# Nanobody mutations at the surface of a bacterial thioesterase

A phenylalanine in a short helix near the C terminus marks the site examined on this bacterial thioesterase. The site also takes in a second helix, several strands and adjoining loops. The binder is a nanobody, and both chains are numbered sequentially, without an antibody numbering scheme. All structures and outcomes come from computation, and none from experiment.

Target sequence: MNYGGHLGNDAVLSLVHEARVRLFARHGWTELDVGGPGILMVDAAVVYRAEGAWGMTLRVDVAVADLGSRGCDLLYRLSDAASGKEIARAKTGIVFFDYAARRVVHVPDAFRSAFDVP

Starting nanobody: QVQLQESGGGLVQAGGSLRLSCAASGGTSSLYTMAWFRQAPGKAREFAAGISLREGTTDYEDSVKGRFTISRDNAKNTMYLQMNSLKPEDTAVYYCAAGPWISEGGLPLESDYDYWGKGTQVTVSS

In silico complex, binder last:
Amino acid sequence: MNYGGHLGNDAVLSLVHEARVRLFARHGWTELDVGGPGILMVDAAVVYRAEGAWGMTLRVDVAVADLGSRGCDLLYRLSDAASGKEIARAKTGIVFFDYAARRVVHVPDAFRSAFDVP
Amino acid sequence: QVQLQESGGGLVQAGGSLRLSCAASGGTSSLYTMAWFRQAPGKAREFAAGISLREGTTDYEDSVKGRFTISRDNAKNTMYLQMNSLKPEDTAVYYCAAGPWISEGGLPLESDYDYWGKGTQVTVSS
């Protein structure tokens, strides 16, 4: 995604949402169905490292951290696709959620198997 | 913190083989990728080979394809680089790199990796 001018919080959250959707799609998931339950975002944070330049194409890398019984953090690194210079970092806290029953549930086995390294 | 220790470097004649090892320790549960970079005298450090620790997919810089094989021993948290048909141009300090980041597309860059070893020297004589 090209960024013209200063990077705002709403632009960062849109970029990380897109990256999250793509990560889930690689595993055959959606945000509403990760082997059954969906996810619910419970917090978000953004830290800016450098200013974006006009016309800059950003690359978003994702990491899974702090995987617990019911959720985890998703960490994001936004960088200039051409130079590799880090522009921003973000975090979204998620929990696994049964939207039909409207309750928080355990992390699905499929998610744990994909990201939990022994 | 994650610590990486390379071994297996040394002096070898052209056409020969070496196997590099990288042992990872200290909180390795978050690692998603590992790679070898190399730095020839007077040159920038550049990607040589990489592996995804979950998917097992590998990637190679063009000049080493068919000669180098990256692999991992799941039981020992150790990554290997088997280097065959070595050439004088392969002379470099080889660095192990690792990180938690899941990336799509493009050639791996130094900035893609959070953790680095100290390097091991490989010298290929003509």

At the start, the binder's CDR3 lies along the target's strands, with W101 against the stretch from D61 to A63 and I102 hydrogen bonded, backbone to backbone, to V62. Each design is made from the best design so far and compared with it.

## 1. R54H+E55D

The predicted effect of R54H+E55D is strongly favorable. In CDR2, R54 hydrogen bonds to the backbone of target S113. H54 instead hydrogen bonds to target R26 and H27 and packs against H27 and F115, while D55 keeps the salt bridge that E55 makes to R26.

Binder Y32 also gains packing on target V64 and hydrogen bonds to the V64 and F115 backbones, although binder I102 loses its packing on V62 and F115. The shorter side chains may let the loops sit closer to the helices, but their separate shares are unknown. Both mutations are carried forward.

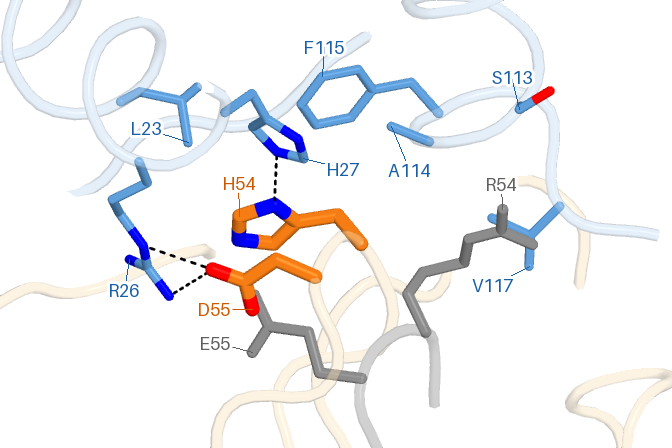
R54H+E55D near target R26, H27 and F115, with old side chains in gray, new ones in orange and target residues in blue. Only one of the repeated predictions is pictured each time, with dashes for its possible hydrogen bonds; some don't hold up in repeat predictions, and the text doesn't count them.

## 2. S29Q+Y32D

In silico, the affinity of S29Q+Y32D falls far below that of the best design so far. Serine and glutamine at CDR1 position 29 both merely graze the target's C-terminal segment. D32 holds no lasting contact, giving up the tyrosine's hydrogen bonds and packing at target V64 and F115. A short, charged side chain is a poor match for this nonpolar patch, which is the likelier cause, though it is not isolated. Neither mutation is kept.

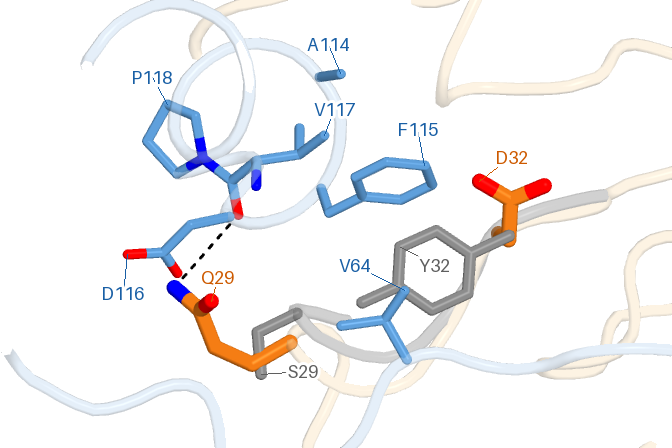
S29Q+Y32D beside target V64, F115, D116 and V117.

## 3. Y32W

For Y32W, the predicted affinity declines. The tryptophan still packs on target V64 and F115, hydrogen bonds to the V64 backbone and even reaches V117. It lacks the tyrosine's hydrogen bond to the F115 backbone, however. Extra aromatic surface apparently does not make up for a less suitable shape or polar group, and Y32 stays.

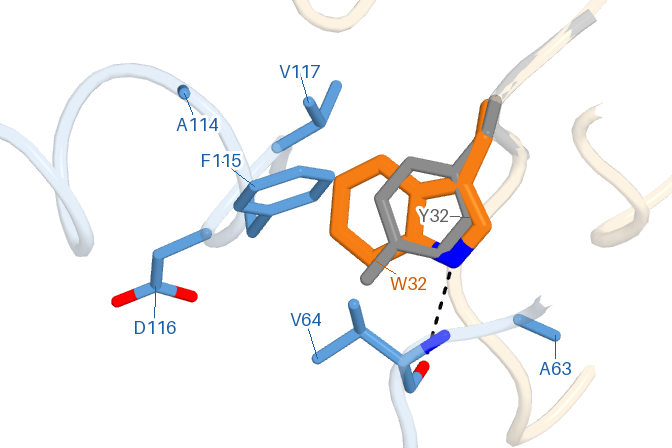
Y32W among target V64, F115 and V117.

## 4. L31G+D55N

L31G+D55N registers a large drop in computed affinity. Binder L31 has no persistent contact, and G31 only brushes the target. N55 keeps roughly the shape of aspartate but not its charge, and the salt bridge to target R26 disappears. Neighboring H54 also loses its hydrogen bonds to target R26 and H27.

The acid may therefore help position CDR2, although glycine could also be loosening CDR1. The pair is discarded.

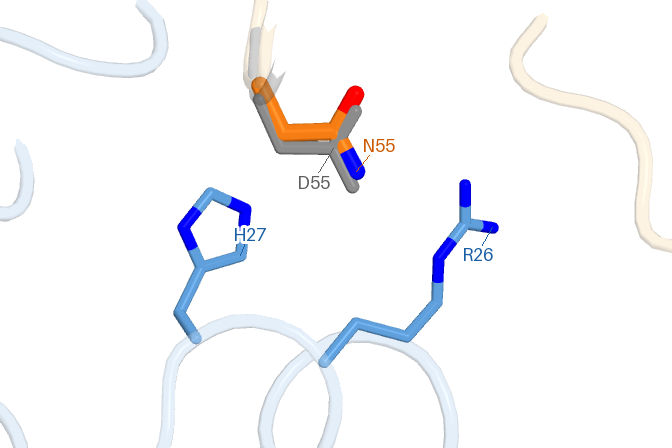
D55N next to target R26 and H27.

## 5. S30K

S30K is predicted to improve engagement of the target. S30, in CDR1, makes no stable contact. The longer lysine forms a salt bridge with target D116, hydrogen bonds to the V117 backbone and packs on V117. Its charged tip and aliphatic stem seem well suited to an acid lying next to a nonpolar residue. S30K is carried forward.

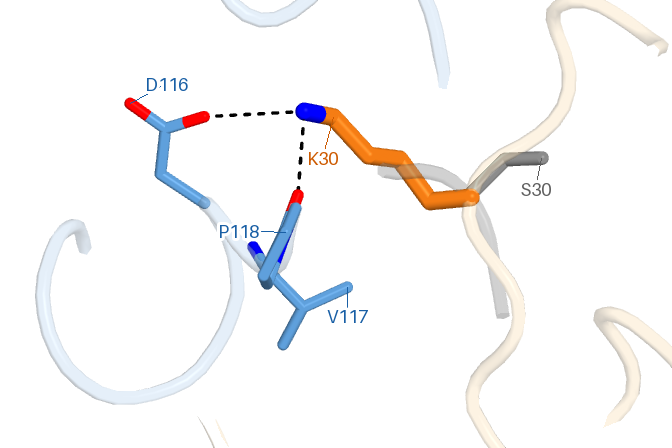
S30K at target D116, V117 and P118.

## 6. K30D

K30D is unfavorable in the prediction. The aspartate loses the lysine's interactions with target D116 and V117 and only skims V64. Binder Y32 also stops packing on V117, and a new salt bridge from binder D112 to target R77 does not offset the losses. The result is consistent with a preference for reach and positive charge near D116, and K30 is retained.

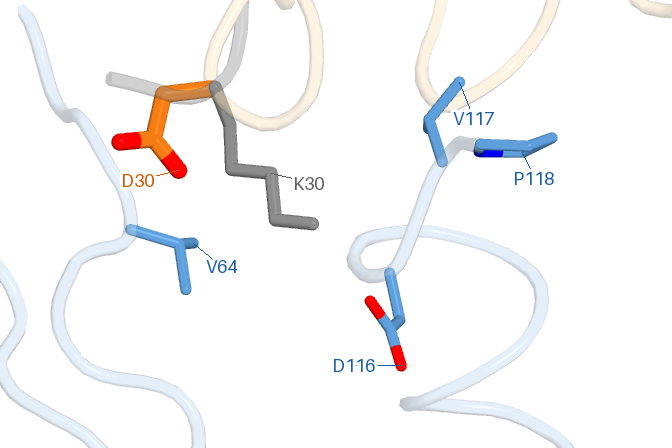
K30D with target V64, D116 and V117.

## 7. Y32S+S103G

The modelled affinity of Y32S+S103G is much lower than that of the best design so far. Serine keeps a hydroxyl at position 32 but appears too short to use it, and the contacts with target V64, F115 and V117 vanish. Binder K30 also loses its hold on V117.

In CDR3, G103 trades the serine's hydrogen bonds to target R59 and D61 for a backbone hydrogen bond to R26, and binder I102 regains packing on F115. Either mutation could contribute to the decline, and neither is kept.

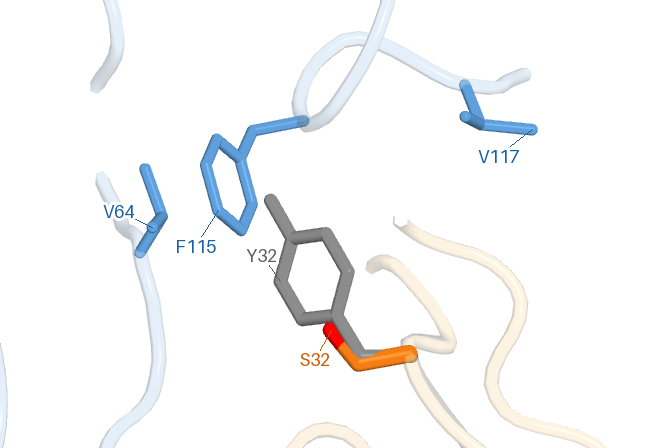
Y32S facing target V64, F115 and V117.

## 8. L31M

With L31M, the predicted affinity holds steady. Leucine and methionine both make only glancing contact with target V117. Exchanging similar nonpolar side chains at the rim of the interface would be expected to matter little, and L31 remains.

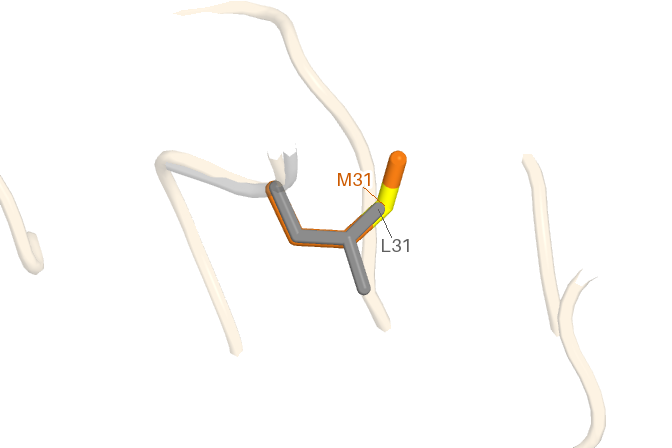
L31M, with no target residue near enough to be drawn.

## 9. K30S+S52G

Computed affinity is sharply down for K30S+S52G. Returning to serine at position 30 removes the contacts with target D116 and V117, and G52 loses the serine's faint contact with R26. Binder Y32 gives up packing on target V64 and V117 and its hydrogen bond to F115, while binder P100 and I102 gain some packing.

Design 5 indicates that losing the lysine carries a cost. Glycine may add to it by making CDR2 more flexible. Both mutations are dropped.

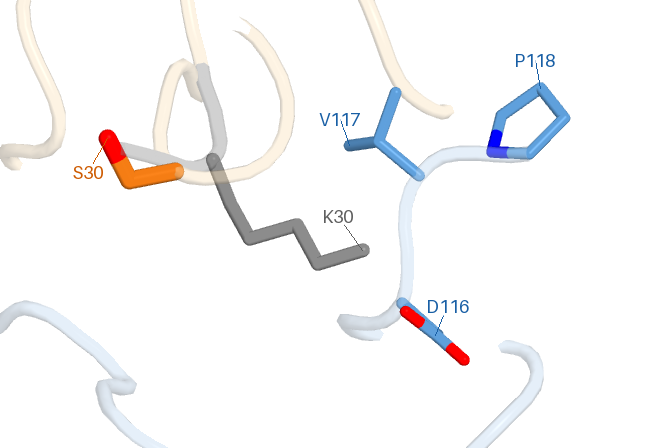
K30S near target D116, V117 and P118.

## 10. Y32R+S103N

The predicted outcome of Y32R+S103N is a large loss. R32 still packs on target F115 and hydrogen bonds to its backbone, but no longer engages V64 or V117. Binder K30 loses its contacts too, including the salt bridge to target D116. N103 rests against target D61 without the serine's hydrogen bonds to R59 and D61.

A flexible, charged chain probably covers the nonpolar patch less well than a ring, though the two mutations cannot be separated. Neither is adopted.

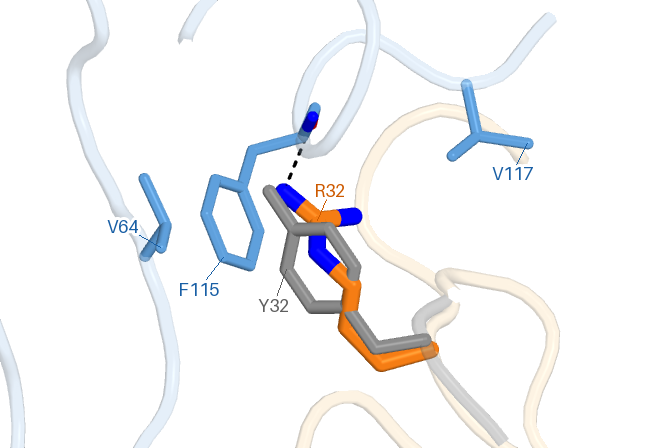
Y32R alongside target V64, F115 and V117.

## 11. D114Q

D114Q has essentially no predicted effect. Binder D114, in CDR3, forms a salt bridge with target R77, whereas the glutamine makes no lasting contact. Binder D112 picks up a salt bridge to the same arginine, which may explain why the loss is tolerated. D114 is left in place.

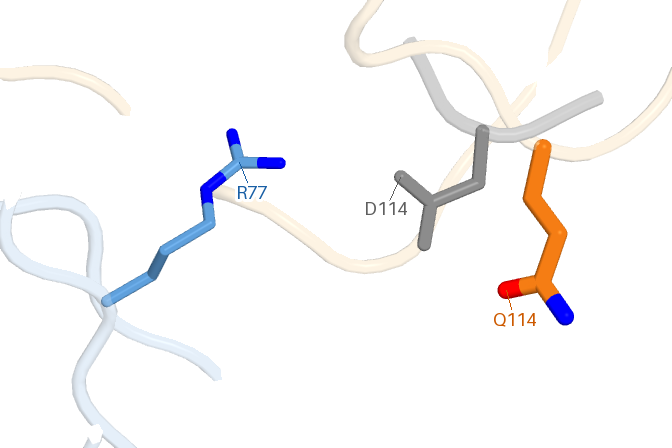
D114Q beside target R77.

## 12. W101L+I102T

In silico, W101L+I102T falls well short of the best design so far in affinity. Binder W101 spreads across target D61, V62, A63, L75, Y76, R77 and R89. Binder I102 packs on target L23 and pairs its backbone with V62.

The variant cannot be placed reliably on the target, so its contacts are unknown. Leucine offers less surface than tryptophan and threonine is more polar than isoleucine, so the pair plausibly erodes the nonpolar core of the interface. It is not kept.

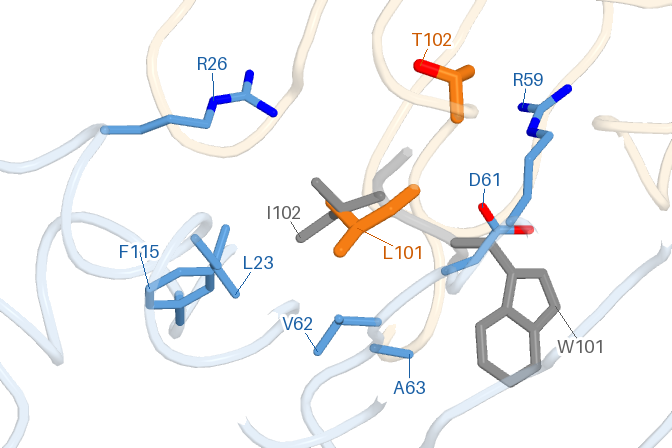
W101L+I102T laid onto the earlier design's pose, near target L23, D61, V62, A63 and F115.

## 13. I102A+L109A

For I102A+L109A, the expected affinity declines steeply. The mutations trim side chains that pack on target L23 and R59, respectively, and again no dependable binding pose emerges. Alanine could still make the backbone hydrogen bond to target V62, so lost side-chain packing is a reasonable suspect, at either position or both. Both original residues stay.

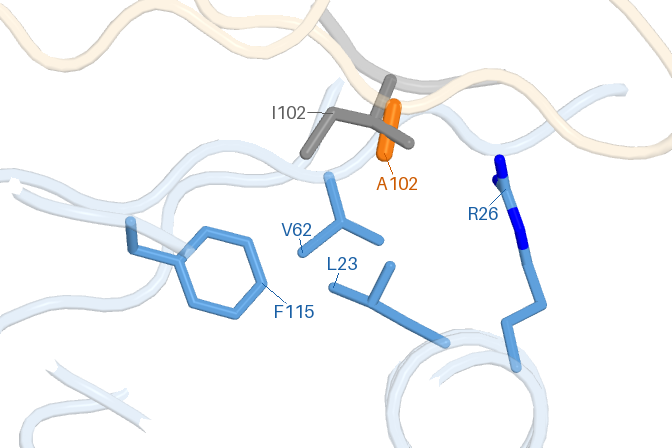
I102A with target L23, R26, V62 and F115.

## 14. E104G+L107K

E104G+L107K registers a rise in computed affinity. Binder E104 packs on target R22 and forms a salt bridge with R26, while L107 has no stable contact. In the variant, the backbone of G104 hydrogen bonds to target D61, and those of G105 and K107 to R59. Binder I102 gains packing on target F115, and S103 loses its hydrogen bond to D61.

The new hydrogen bonds use the binder's main chain, suggesting that CDR3 settles differently along the strand, perhaps helped by glycine's flexibility. Neither mutation is tested alone, and both are carried forward.

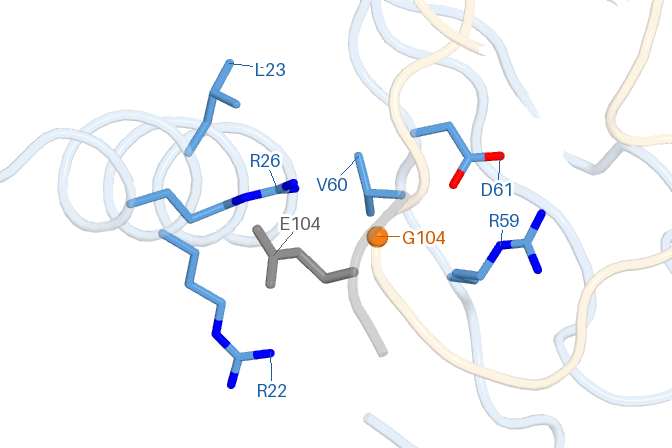
E104G among target R22, R26, R59 and D61.

## 15. Y32F+I102F

Y32F+I102F is predicted to weaken engagement of the target greatly. F32 lacks the hydroxyl that presumably makes the tyrosine's hydrogen bonds to the target V64 and F115 backbones. F102 puts a bulky ring where isoleucine fits against target L23, V62 and F115. The variant's pose is too uncertain to show whether lost hydrogen bonding, crowding or both are responsible. The mutations are discarded.

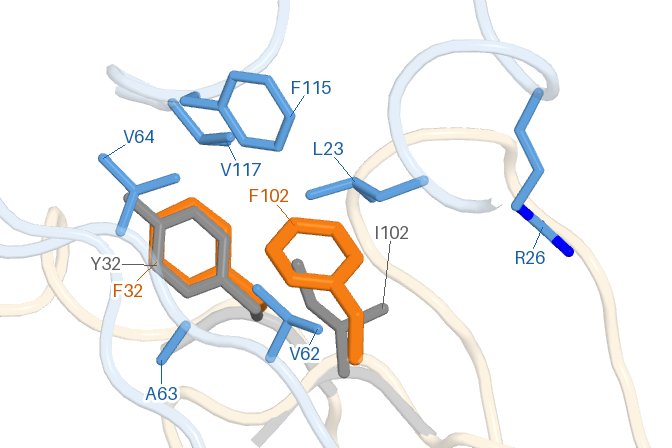
Y32F+I102F around target L23, V62, V64 and F115.

## 16. L109R

L109R is favorable in the prediction. By this stage, binder L109 only skirts the target loop from A81 to G84. The arginine hydrogen bonds to target S79 and the D80 backbone and packs on G84. These gains appear to outweigh its closeness to the like charge of target R59, and the mutation is carried forward.

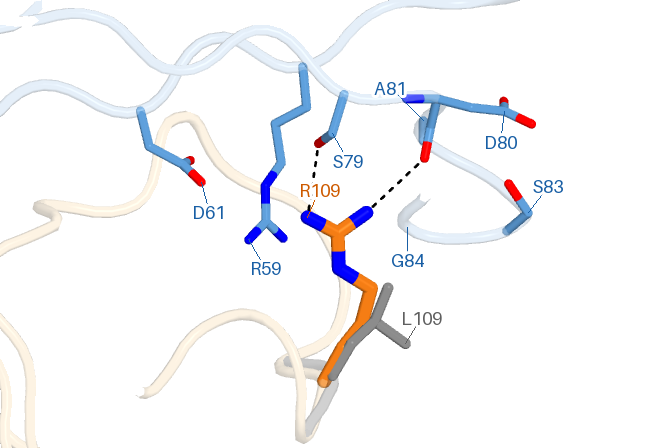
L109R near target R59, S79, D80 and G84.

## The resulting nanobody

Design 16 is the best overall, combining S30K+R54H+E55D+E104G+L107K+L109R. Its interface is modelled with confidence, and its predicted binding is far better than that of the starting nanobody.

Final sequence: QVQLQESGGGLVQAGGSLRLSCAASGGTSKLYTMAWFRQAPGKAREFAAGISLHDGTTDYEDSVKGRFTISRDNAKNTMYLQMNSLKPEDTAVYYCAAGPWISGGGKPRESDYDYWGKGTQVTVSS

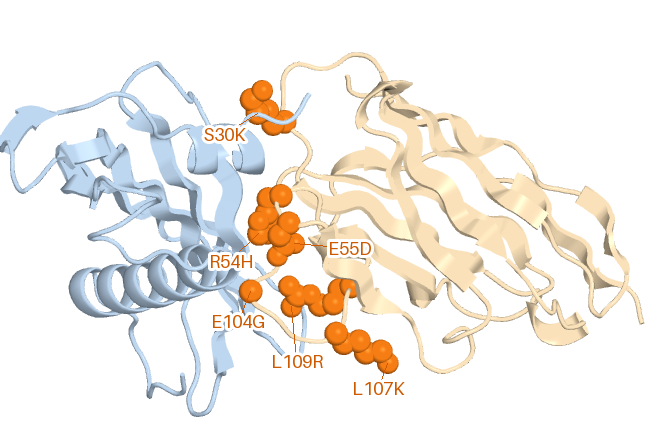
The final complex, with the target in pale blue, the binder in pale orange and side chains that differ from the start as orange spheres.

## What the predictions favor

The predictions favor a nonpolar core of binder W101 across the target's strands and I102 against target L23 and F115, its backbone paired with V62. Binder position 32 does best with tyrosine, which both covers target V64, F115 and V117 and hydrogen bonds to the backbone there.

Around this core, they favor lysine at binder position 30 for target D116, and histidine at 54 with aspartate at 55 for target R26 and H27. In CDR3, G104 together with K107 is preferred along target R59 and D61, as is arginine at 109 for target S79 and D80. Binder positions 31 and 114 tolerate methionine and glutamine, respectively.

They argue against replacing binder Y32 or putting a short or acidic residue at 30. Shrinking W101, resizing I102 and neutralizing D55 also look best avoided, although that evidence comes only from paired mutations.